# Minibinder design against ribosomal protein bL9

The starting design is a helical minibinder of 94 residues, modelled against large ribosomal subunit protein bL9 from an unclassified member of Candidatus Gracilibacteria.

Target sequence: MKKISIELLQDVAHMGRKGDIIEVSSAQARNSLIPKKIAIEVTPERLKKLEQDKKRAQDQARERLEKAFDIQKTLENQEFHFSLKGKNGKIFGGLGEHEIISAIDKKFHIHFEKRDIKLPNKTHIKTTGRHLVYIHITHDTIAKIFIEITIDEK

Starting binder sequence: DEELARELARAVEERFRGTRPSPRYLYEWMAEFLMRRLRERLGEDIEEYELKYNAIQVAKEAFKEMGIKLSIVDIHELAEEIAREMRREARRRQ

A model of the two together, with the target as the first chain:
């Protein structure tokens, strides 16, 4: 079945929004969408330029996105162990963002700021056990790590 | 959440049967589905960063179920639509 590219002139349920370029069957385009002025055919020249523009934009962004993605893959599900002073199951002072940032930097040489670290309940971790922490790498890239805390009573 | 990812994949295939939606439209629809279902599953007061993380992961897994491999740019675009839907949802809840 032969496909052609069209540009939507209006929002179309189940297909796209005004201005989107989509592929549909030649029959659907010529028998329905174009005659009803719901879409126009994208010329081969316009399609080629749109593809070149999209590729250029993707290439310009790609290095930044690849770095963020690589960091996410590196951090995802990583475990960091802390032995902290405490007594009777309670940690003195707790574990904050700074300690986590330092541990990530030490192990992976990746540098984060306090605002990138999302602690449970938005406060220092004060209990032993396994804790889930989220790391904002970028606004659209988030990693999940685990913090394991044990008490050093000595 | 593998079960939700399979549910999303089936919903996408049913919603868009016989069509080929633009990526933006598809991601918008998926984002709306995910916001509703994740709040039902994980709680209405889930933190935004946790909601966003889970939405992105479930969507990626759903595409894997459909046999579709996303590029890094595709994942970024998907995440942008999820963030946009989160902002729309936040305004509706006020």
């Amino acid at each position: 079945m032969k496909k052609i590219s069209i540009e939507l002139l209006q929002d179309v349920a189940h297909m796209g929004r005004k201005g989107d370029i989509i592929e549909v069957s030649s029959a659907q385009a010529r028998n329905s969408l174009i005659p009803k002025k719901i879409a126009i055919e994208v010329t081969p020249e316009r399609l080629k330029k749109l593809e070149q523009d999209k590729k250029r934009a993707q290439d310009q962004a790609r290095e930044r996105l690849e770095k963020a993605f690589d960091i996410q893959k590196t951090l995802e599900n990583q475990e960091f162990h802390f032995s902290l002073k405490g007594k009777n199951g309670k940690i003195f002072g707790g574990l904050g963002e700074h300690e986590i940032i330092s541990a990530i930097d030490k192990k992976f040489h990746i540098h984060f700021e306090k605002r990138d670290i999302k602690l449970p309940n938005k406060t220092h971790i004060k209990t032993t056990g396994r804790h889930l922490v989220y790391i904002h790498i970028t606004h659209d890239t988030i990693a999940k790590i685990f913090i394991e805390i044990t008490i050093d009573e000595k | 959440d593998e079960e939700l990812a399979r549910e999303l994949a089936r919903a996408v295939e049913e919603r868009f049967r016989g069509t080929r939606p633009s990526p933006r439209y598809l991601y918008e629809w998926m984002a709306e589905f995910l916001m509703r279902r994740l709040r039902e599953r994980l709680g209405e007061d889930i933190e935004e960063y946790e909601l966003k993380y889970n939405a992105i992961q479930v969507a990626k897994e759903a595409f894997k179920e459909m046999g579709i491999k996303l590029s890094i740019v595709d994942i970024h675009e998907l995440a942008e639509e999820i963030a946009r839907e989160m902002r729309r949802e936040a305004r509706r809840r006020q």

The binder initially touches two regions. Its first two helices and the loop between them lie near the target's N-terminus, around H14, M15, R17, D20 and E23. Further along, binder helix 3 lays Y49 and Y53 against a surface formed by target strand residues Y134, H136, I142 and K144. Binder helix 4 places I72 against target helix residues L65, E66 and F69, and A79 against D140 in a target loop.

All structures and effects described here come from computational prediction and assessment of the interface, and none is measured. Each trial modifies the baseline, meaning the best design so far. Substitutions always refer to the binder.

## Trial 1: Y25Q, Y53I, E80L

Once Y25Q, Y53I and E80L are in the sequence, predicted affinity is far lower. In the baseline, binder Y25 covers target A13 through R17, and binder E80 hydrogen-bonds to target H139. Binder Y53 rests on target Y134, I142 and K144 while hydrogen-bonding to target E76.

The variant cannot be placed reliably on the target, so there are no new contacts to compare. Removing both aromatic rings plausibly costs a lot of packing, but the effect cannot be assigned to one substitution. The starting design remains the baseline.

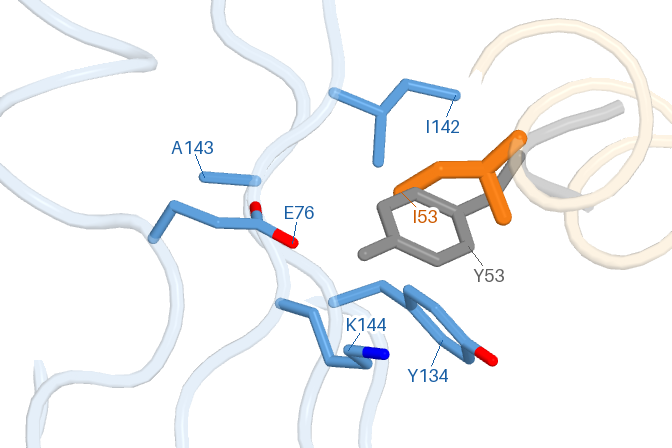
Y53I beside target E76, Y134, I142 and K144, with the old side chain in gray, the new one in orange and target residues in blue. Dashes in these pictures mark polar contacts in a single prediction; the text goes by what most predictions agree on, which may be fewer bonds.

## Trial 2: R15K, R20K, E47D

The interaction made by the R15K, R20K, E47D variant is predicted to lose strength against the baseline. At the end of binder helix 1, K15 still touches target H14 but lacks the hydrogen bonds of R15. In the binder's loops, K20 gives up the salt bridge to target E23, and D47 the one to target K122. Binder E80 also loses its bond to target H139.

Every charge is preserved, which suggests that reach and hydrogen-bond geometry matter too. None of the substitutions is kept.

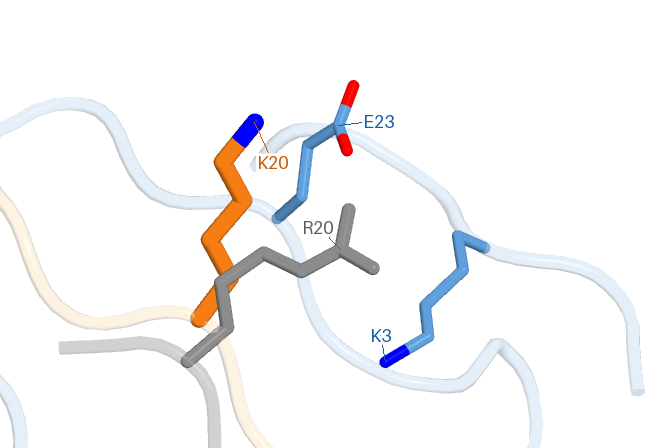
R20K with target K3 and E23.

## Trial 3: P21L

With P21L on the binder, computed affinity decreases relative to the baseline. Binder P21, in the loop before helix 2, sits against target M15, whereas leucine finds no lasting partner. Binder R15 also loses its hold on target H14. Proline restricts the backbone, so it may be keeping this loop and its neighbours in position. The proline stays.

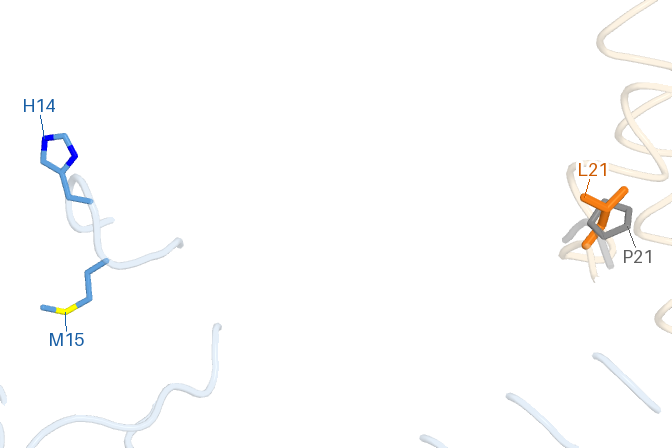
P21L with target H14 and M15.

## Trial 4: A79Q

Once A79Q is in the sequence, affinity is expected to be higher. The alanine in binder helix 4 touches only target D140. Glutamine keeps that contact, reaches target F69, and hydrogen-bonds to target T141 and the backbone of D140. A long, neutral amide appears well suited to this loop, since it offers hydrogen bonds without bringing negative charge near the aspartate.

Nearby, binder K52 gains a salt bridge to target D140 and binder I75 meets target F69. Binder H76 and E80 lose hydrogen bonds, although E80 also escapes its like-charge approach to target D140. The A79Q variant becomes the baseline.

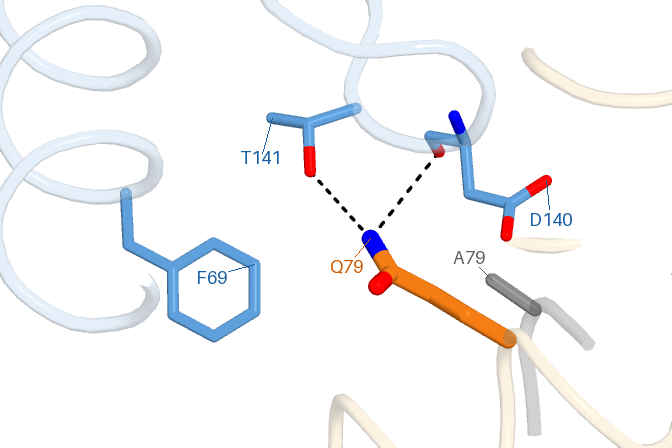
A79Q with target F69, D140 and T141.

## Trial 5: K52F, I72L, H76A

The K52F, I72L, H76A variant makes an interaction that is modelled as weaker than the baseline's. In binder helix 3, F52 lies against target D140 and I142 but cannot reproduce the lysine's salt bridge to D140 or its hydrogen bonds to target H139. In helix 4, L72 loses contact with target L65 and A76 only grazes it. Binder Q79 also loses target F69 and T141.

Thinner coverage of L65 and the loss of polar contacts could both contribute. The baseline is unchanged.

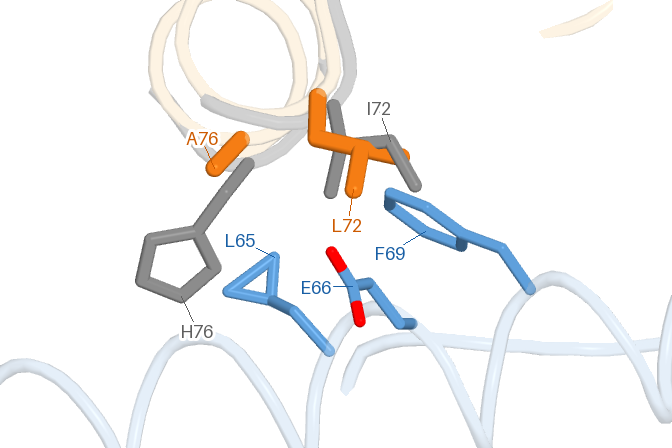
I72L and H76A with target L65, E66 and F69.

## Trial 6: I72M

With I72M on the binder, predicted affinity roughly matches the baseline. Methionine keeps the isoleucine's contacts with target E66 and F69 but not with L65. This part of the target helix seems to tolerate a flexible hydrophobic chain in place of a branched one. With no clear gain, the baseline keeps I72.

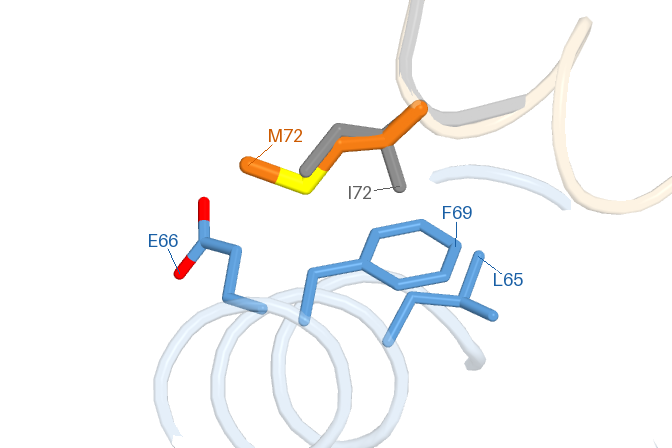
I72M with target L65, E66 and F69, with the old binder laid onto the new pose.

## Trial 7: Y53W, I72V, A83R

Once Y53W, I72V and A83R are introduced, computed affinity is much lower. Binder W53 touches the same target residues as the tyrosine and still hydrogen-bonds to target E76. Binder V72 retains target L65, E66 and F69. In helix 4, R83 adds a salt bridge to target D140 and contact with H139.

These contacts do not explain the drop. The larger indole or smaller valine may fit less well, but neither is tested alone. All three substitutions are discarded.

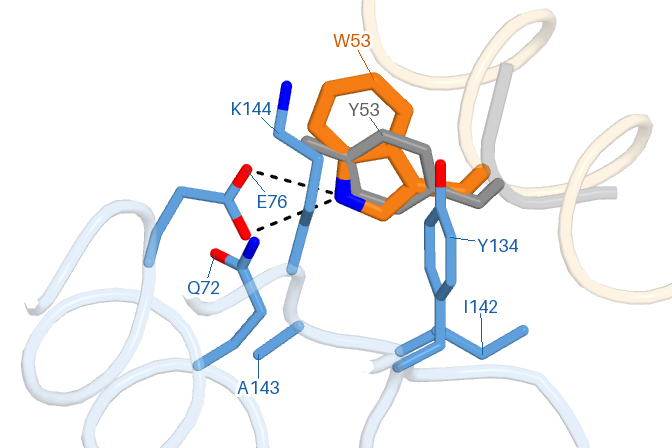
Y53W with target E76, Y134, I142, A143 and K144.

## Trial 8: Y25T, I72M

The interaction made by the Y25T, I72M variant gains predicted strength over the baseline. Binder M72 now touches target L65 as well as E66 and F69, as the isoleucine does. Position 25 in binder helix 2 has no persistent target contact in either the current baseline or the variant.

Since I72M alone is about neutral in trial 6, the gain appears to depend on Y25T, alone or together with the methionine. The contacts do not show how it acts. Both substitutions join the baseline.

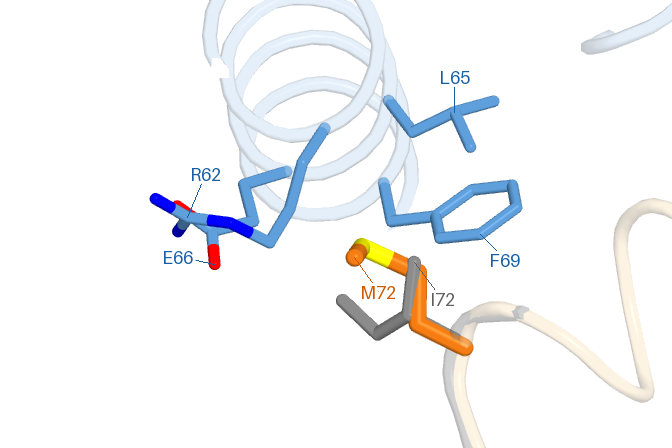
I72M with target R62, L65, E66 and F69.

## Trial 9: Y49W, K52R, A83V

With Y49W, K52R and A83V on the binder, expected affinity falls far below the baseline. Binder W49 keeps the tyrosine's contacts with target K118, Y134 and H136 and adds I142. Binder R52 retains a hydrogen bond to the target H139 backbone but loses target D140 and I142, and V83 has no stable partner.

Binder E50, Y53 and Q79 also lose packing contacts. The bulkier residues may be disturbing how helix 3 sits, though their separate effects are unknown. None is carried forward.

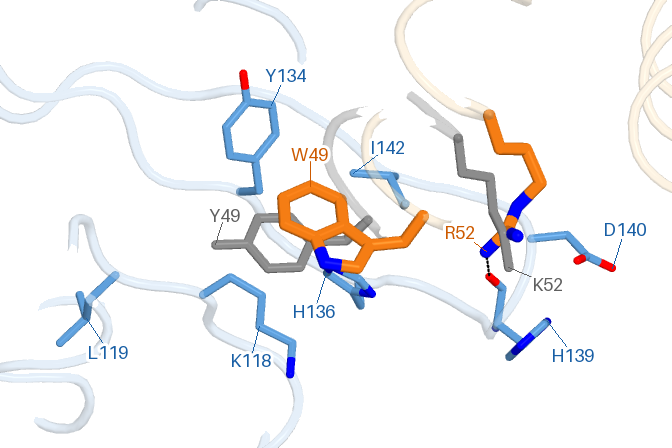
Y49W and K52R with target K118, Y134, H136, H139, D140 and I142.

## Trial 10: W29F, E47D, Y49D

Once W29F, E47D and Y49D are in place, predicted affinity is far lower. Binder position 29 stays off the interface, and D47 preserves the salt bridge to target K122. Binder D49 also pairs with K122 and hydrogen-bonds to target H136, but no longer rests on target Y134.

Binder Y53 and Q79 lose some packing, and binder E80 again approaches the like charge of target D140. The new polar contacts may be poor compensation for an aromatic ring, although W29F could also affect the binder's fold. The baseline stands.

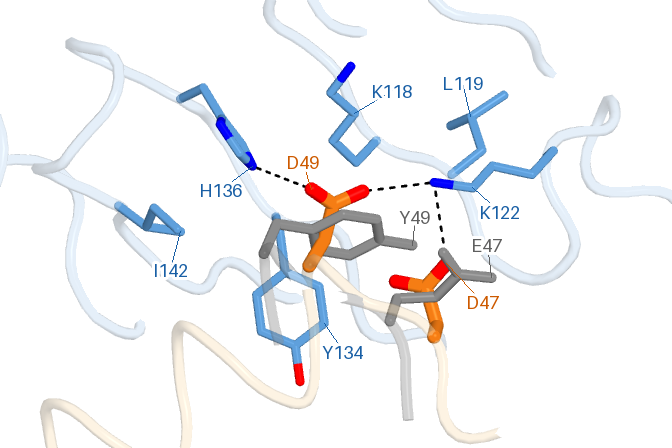
Y49D and E47D with target K118, K122, Y134 and H136.

## Trial 11: E50L, K52M, E81A

The E50L, K52M, E81A variant is predicted to interact more strongly than the baseline. In helix 3, binder L50 replaces a charged side chain against target Y134 with a hydrophobic one. Binder M52 lies against target D140 and I142, giving up the lysine's salt bridge and its hydrogen bond to the H139 backbone. Binder position 81 makes no regular contact before or after.

A likely reading is that nonpolar side chains cover Y134 and I142 without the cost of stripping water from charged groups. No substitution is isolated, so the credit is shared. All three enter the baseline.

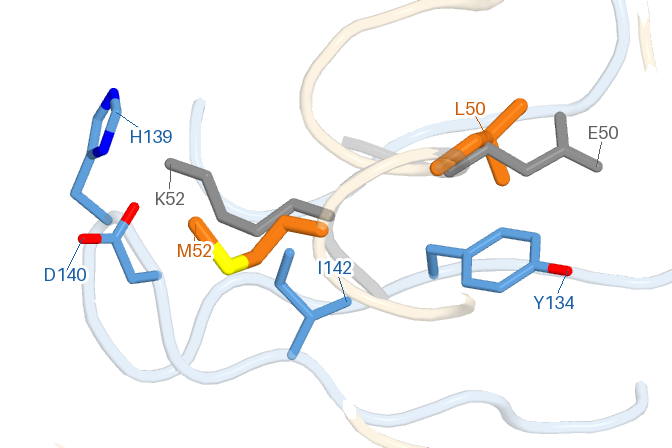
K52M and E50L with target Y134, H139, D140 and I142.

## Trial 12: Y49M, L50S

With Y49M and L50S on the binder, modelled affinity decreases sharply relative to the baseline. Binder M49 keeps target K118 and Y134 and also reaches H136 and I142, while binder S50 hydrogen-bonds to Y134. Binder H76 gains a bond to target D140, but binder E47 loses its salt bridge and Y53 loses target A143.

Touching more residues need not mean fitting better. A flat ring and a leucine probably cover Y134 more effectively than methionine and serine do. Y49 and L50 stay.

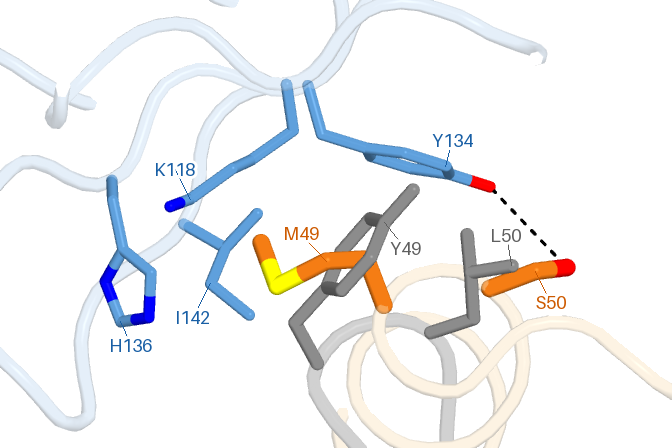
Y49M and L50S with target K118, Y134, H136 and I142.

## Trial 13: Y49R

Once Y49R is in the sequence, computed affinity is far lower. The tyrosine's packing against target K118 and Y134 gives way to a complex with no dependable binding position.

This single substitution is the most direct evidence that position 49 matters. Arginine removes the aromatic ring and would bring positive charge near target K118 and K122, and both changes are plausibly unfavourable. The tyrosine is retained.

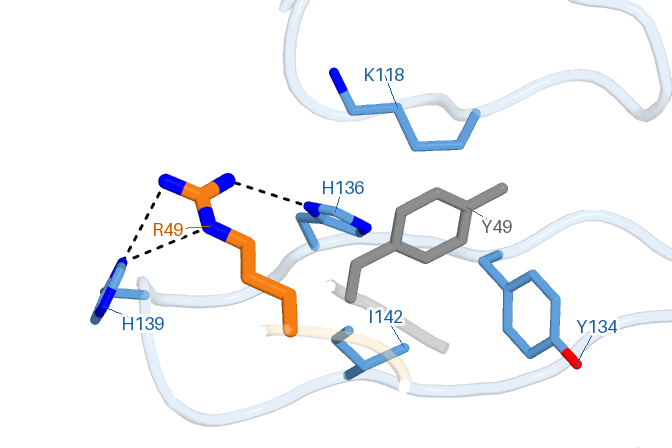
Y49R with target K118, Y134, H136 and I142.

## Trial 14: M52N, M72R, I75H

The interaction made by the M52N, M72R, I75H variant loses much of its predicted strength against the baseline. Binder N52 hydrogen-bonds to the target D140 backbone but leaves target I142. Binder R72 loses the methionine's packing on target L65, E66 and F69, while binder H75 keeps F69 and adds L65.

New contacts from binder Y49 and K60 do not make up the difference. Polar replacements probably serve these hydrophobic target surfaces poorly, and the variant is dropped.

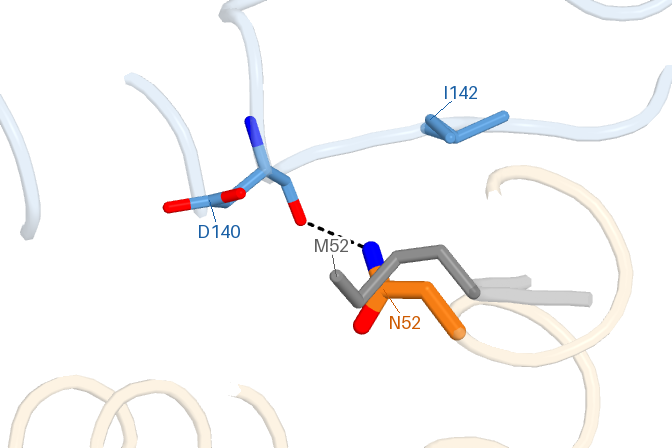
M52N with target D140 and I142.

## Trial 15: E47R, Y49P

With E47R and Y49P on the binder, predicted affinity decreases greatly relative to the baseline. The binder adopts a different pose. Binder R47 pairs with target E66, where E47 pairs with K122, and binder P49 lies on target E66 and F69 instead of K118 and Y134.

The charge reversal would repel K122, and proline both removes the ring and may distort helix 3. Either could dislodge the binder. Neither substitution is kept.

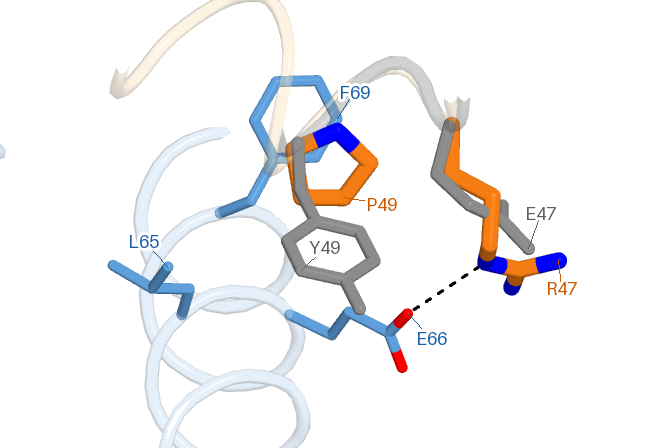
Y49P and E47R with target L65, E66 and F69, with the old binder laid onto the new pose.

## Trial 16: L50F, M52Y

Once L50F and M52Y are in the sequence, affinity is expected to be far lower. The pose again changes: binder position 50 moves from target Y134 to L65, and position 52 from target D140 and I142 to F69. The two rings may be too bulky or rigid for the spaces that leucine and methionine occupy. The baseline is unchanged.

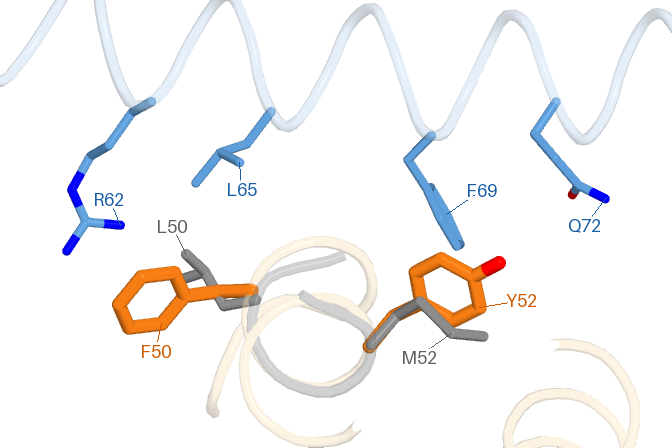
M52Y and L50F with target R62, L65, F69 and Q72, with the old binder laid onto the new pose.

## The final design

The best design is the baseline from trial 11, carrying Y25T, E50L, K52M, I72M, A79Q and E81A. It is predicted to bind far more strongly than the starting design, and its interface is modelled with confidence.

Final binder sequence: DEELARELARAVEERFRGTRPSPRTLYEWMAEFLMRRLRERLGEDIEEYLLMYNAIQVAKEAFKEMGIKLSMVDIHELQEAIAREMRREARRRQ

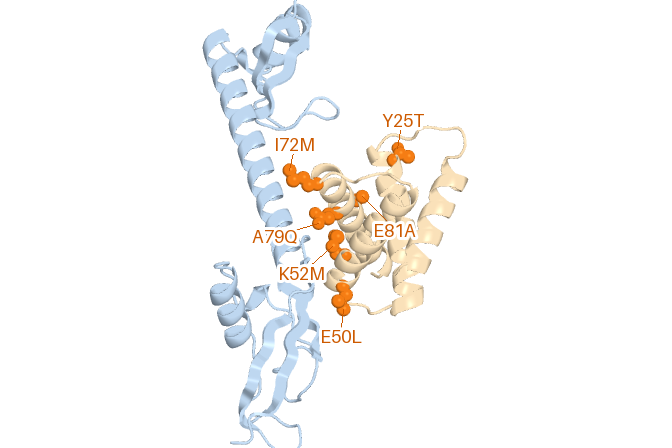
The whole final complex, with the target in pale blue, the binder in pale orange and side chains that differ from the start as orange spheres.

## What this target wants from a binder

The predictions favour an interface carried by binder helices 3 and 4 and the loop residue E47. The starting contacts near the target's N-terminus are absent from the final model.

On the target's strands, they favour tyrosines at binder positions 49 and 53. Y49 covers target K118 and Y134, while Y53 spans target Y134 and I142 through K144 and hydrogen-bonds to target E76. Every variant replacing either tyrosine fares far worse, though only Y49R is tested alone. Medium-sized nonpolar side chains are preferred beside them, with binder L50 on target Y134 and binder M52 on target I142.

Against target L65 and F69, the predictions favour methionine or isoleucine at binder position 72, supported by binder I75 and H76. Polar contacts fit at the edges, where binder Q79 bonds to target D140 and T141 and binder E47 pairs with target K122.

The models argue against charge at binder position 49 and, on the evidence of combined substitutions, against large rings at 50 and 52, arginine at 72 and charge reversal at 47. An added salt bridge or hydrogen bond is not, by itself, a sign of higher predicted affinity.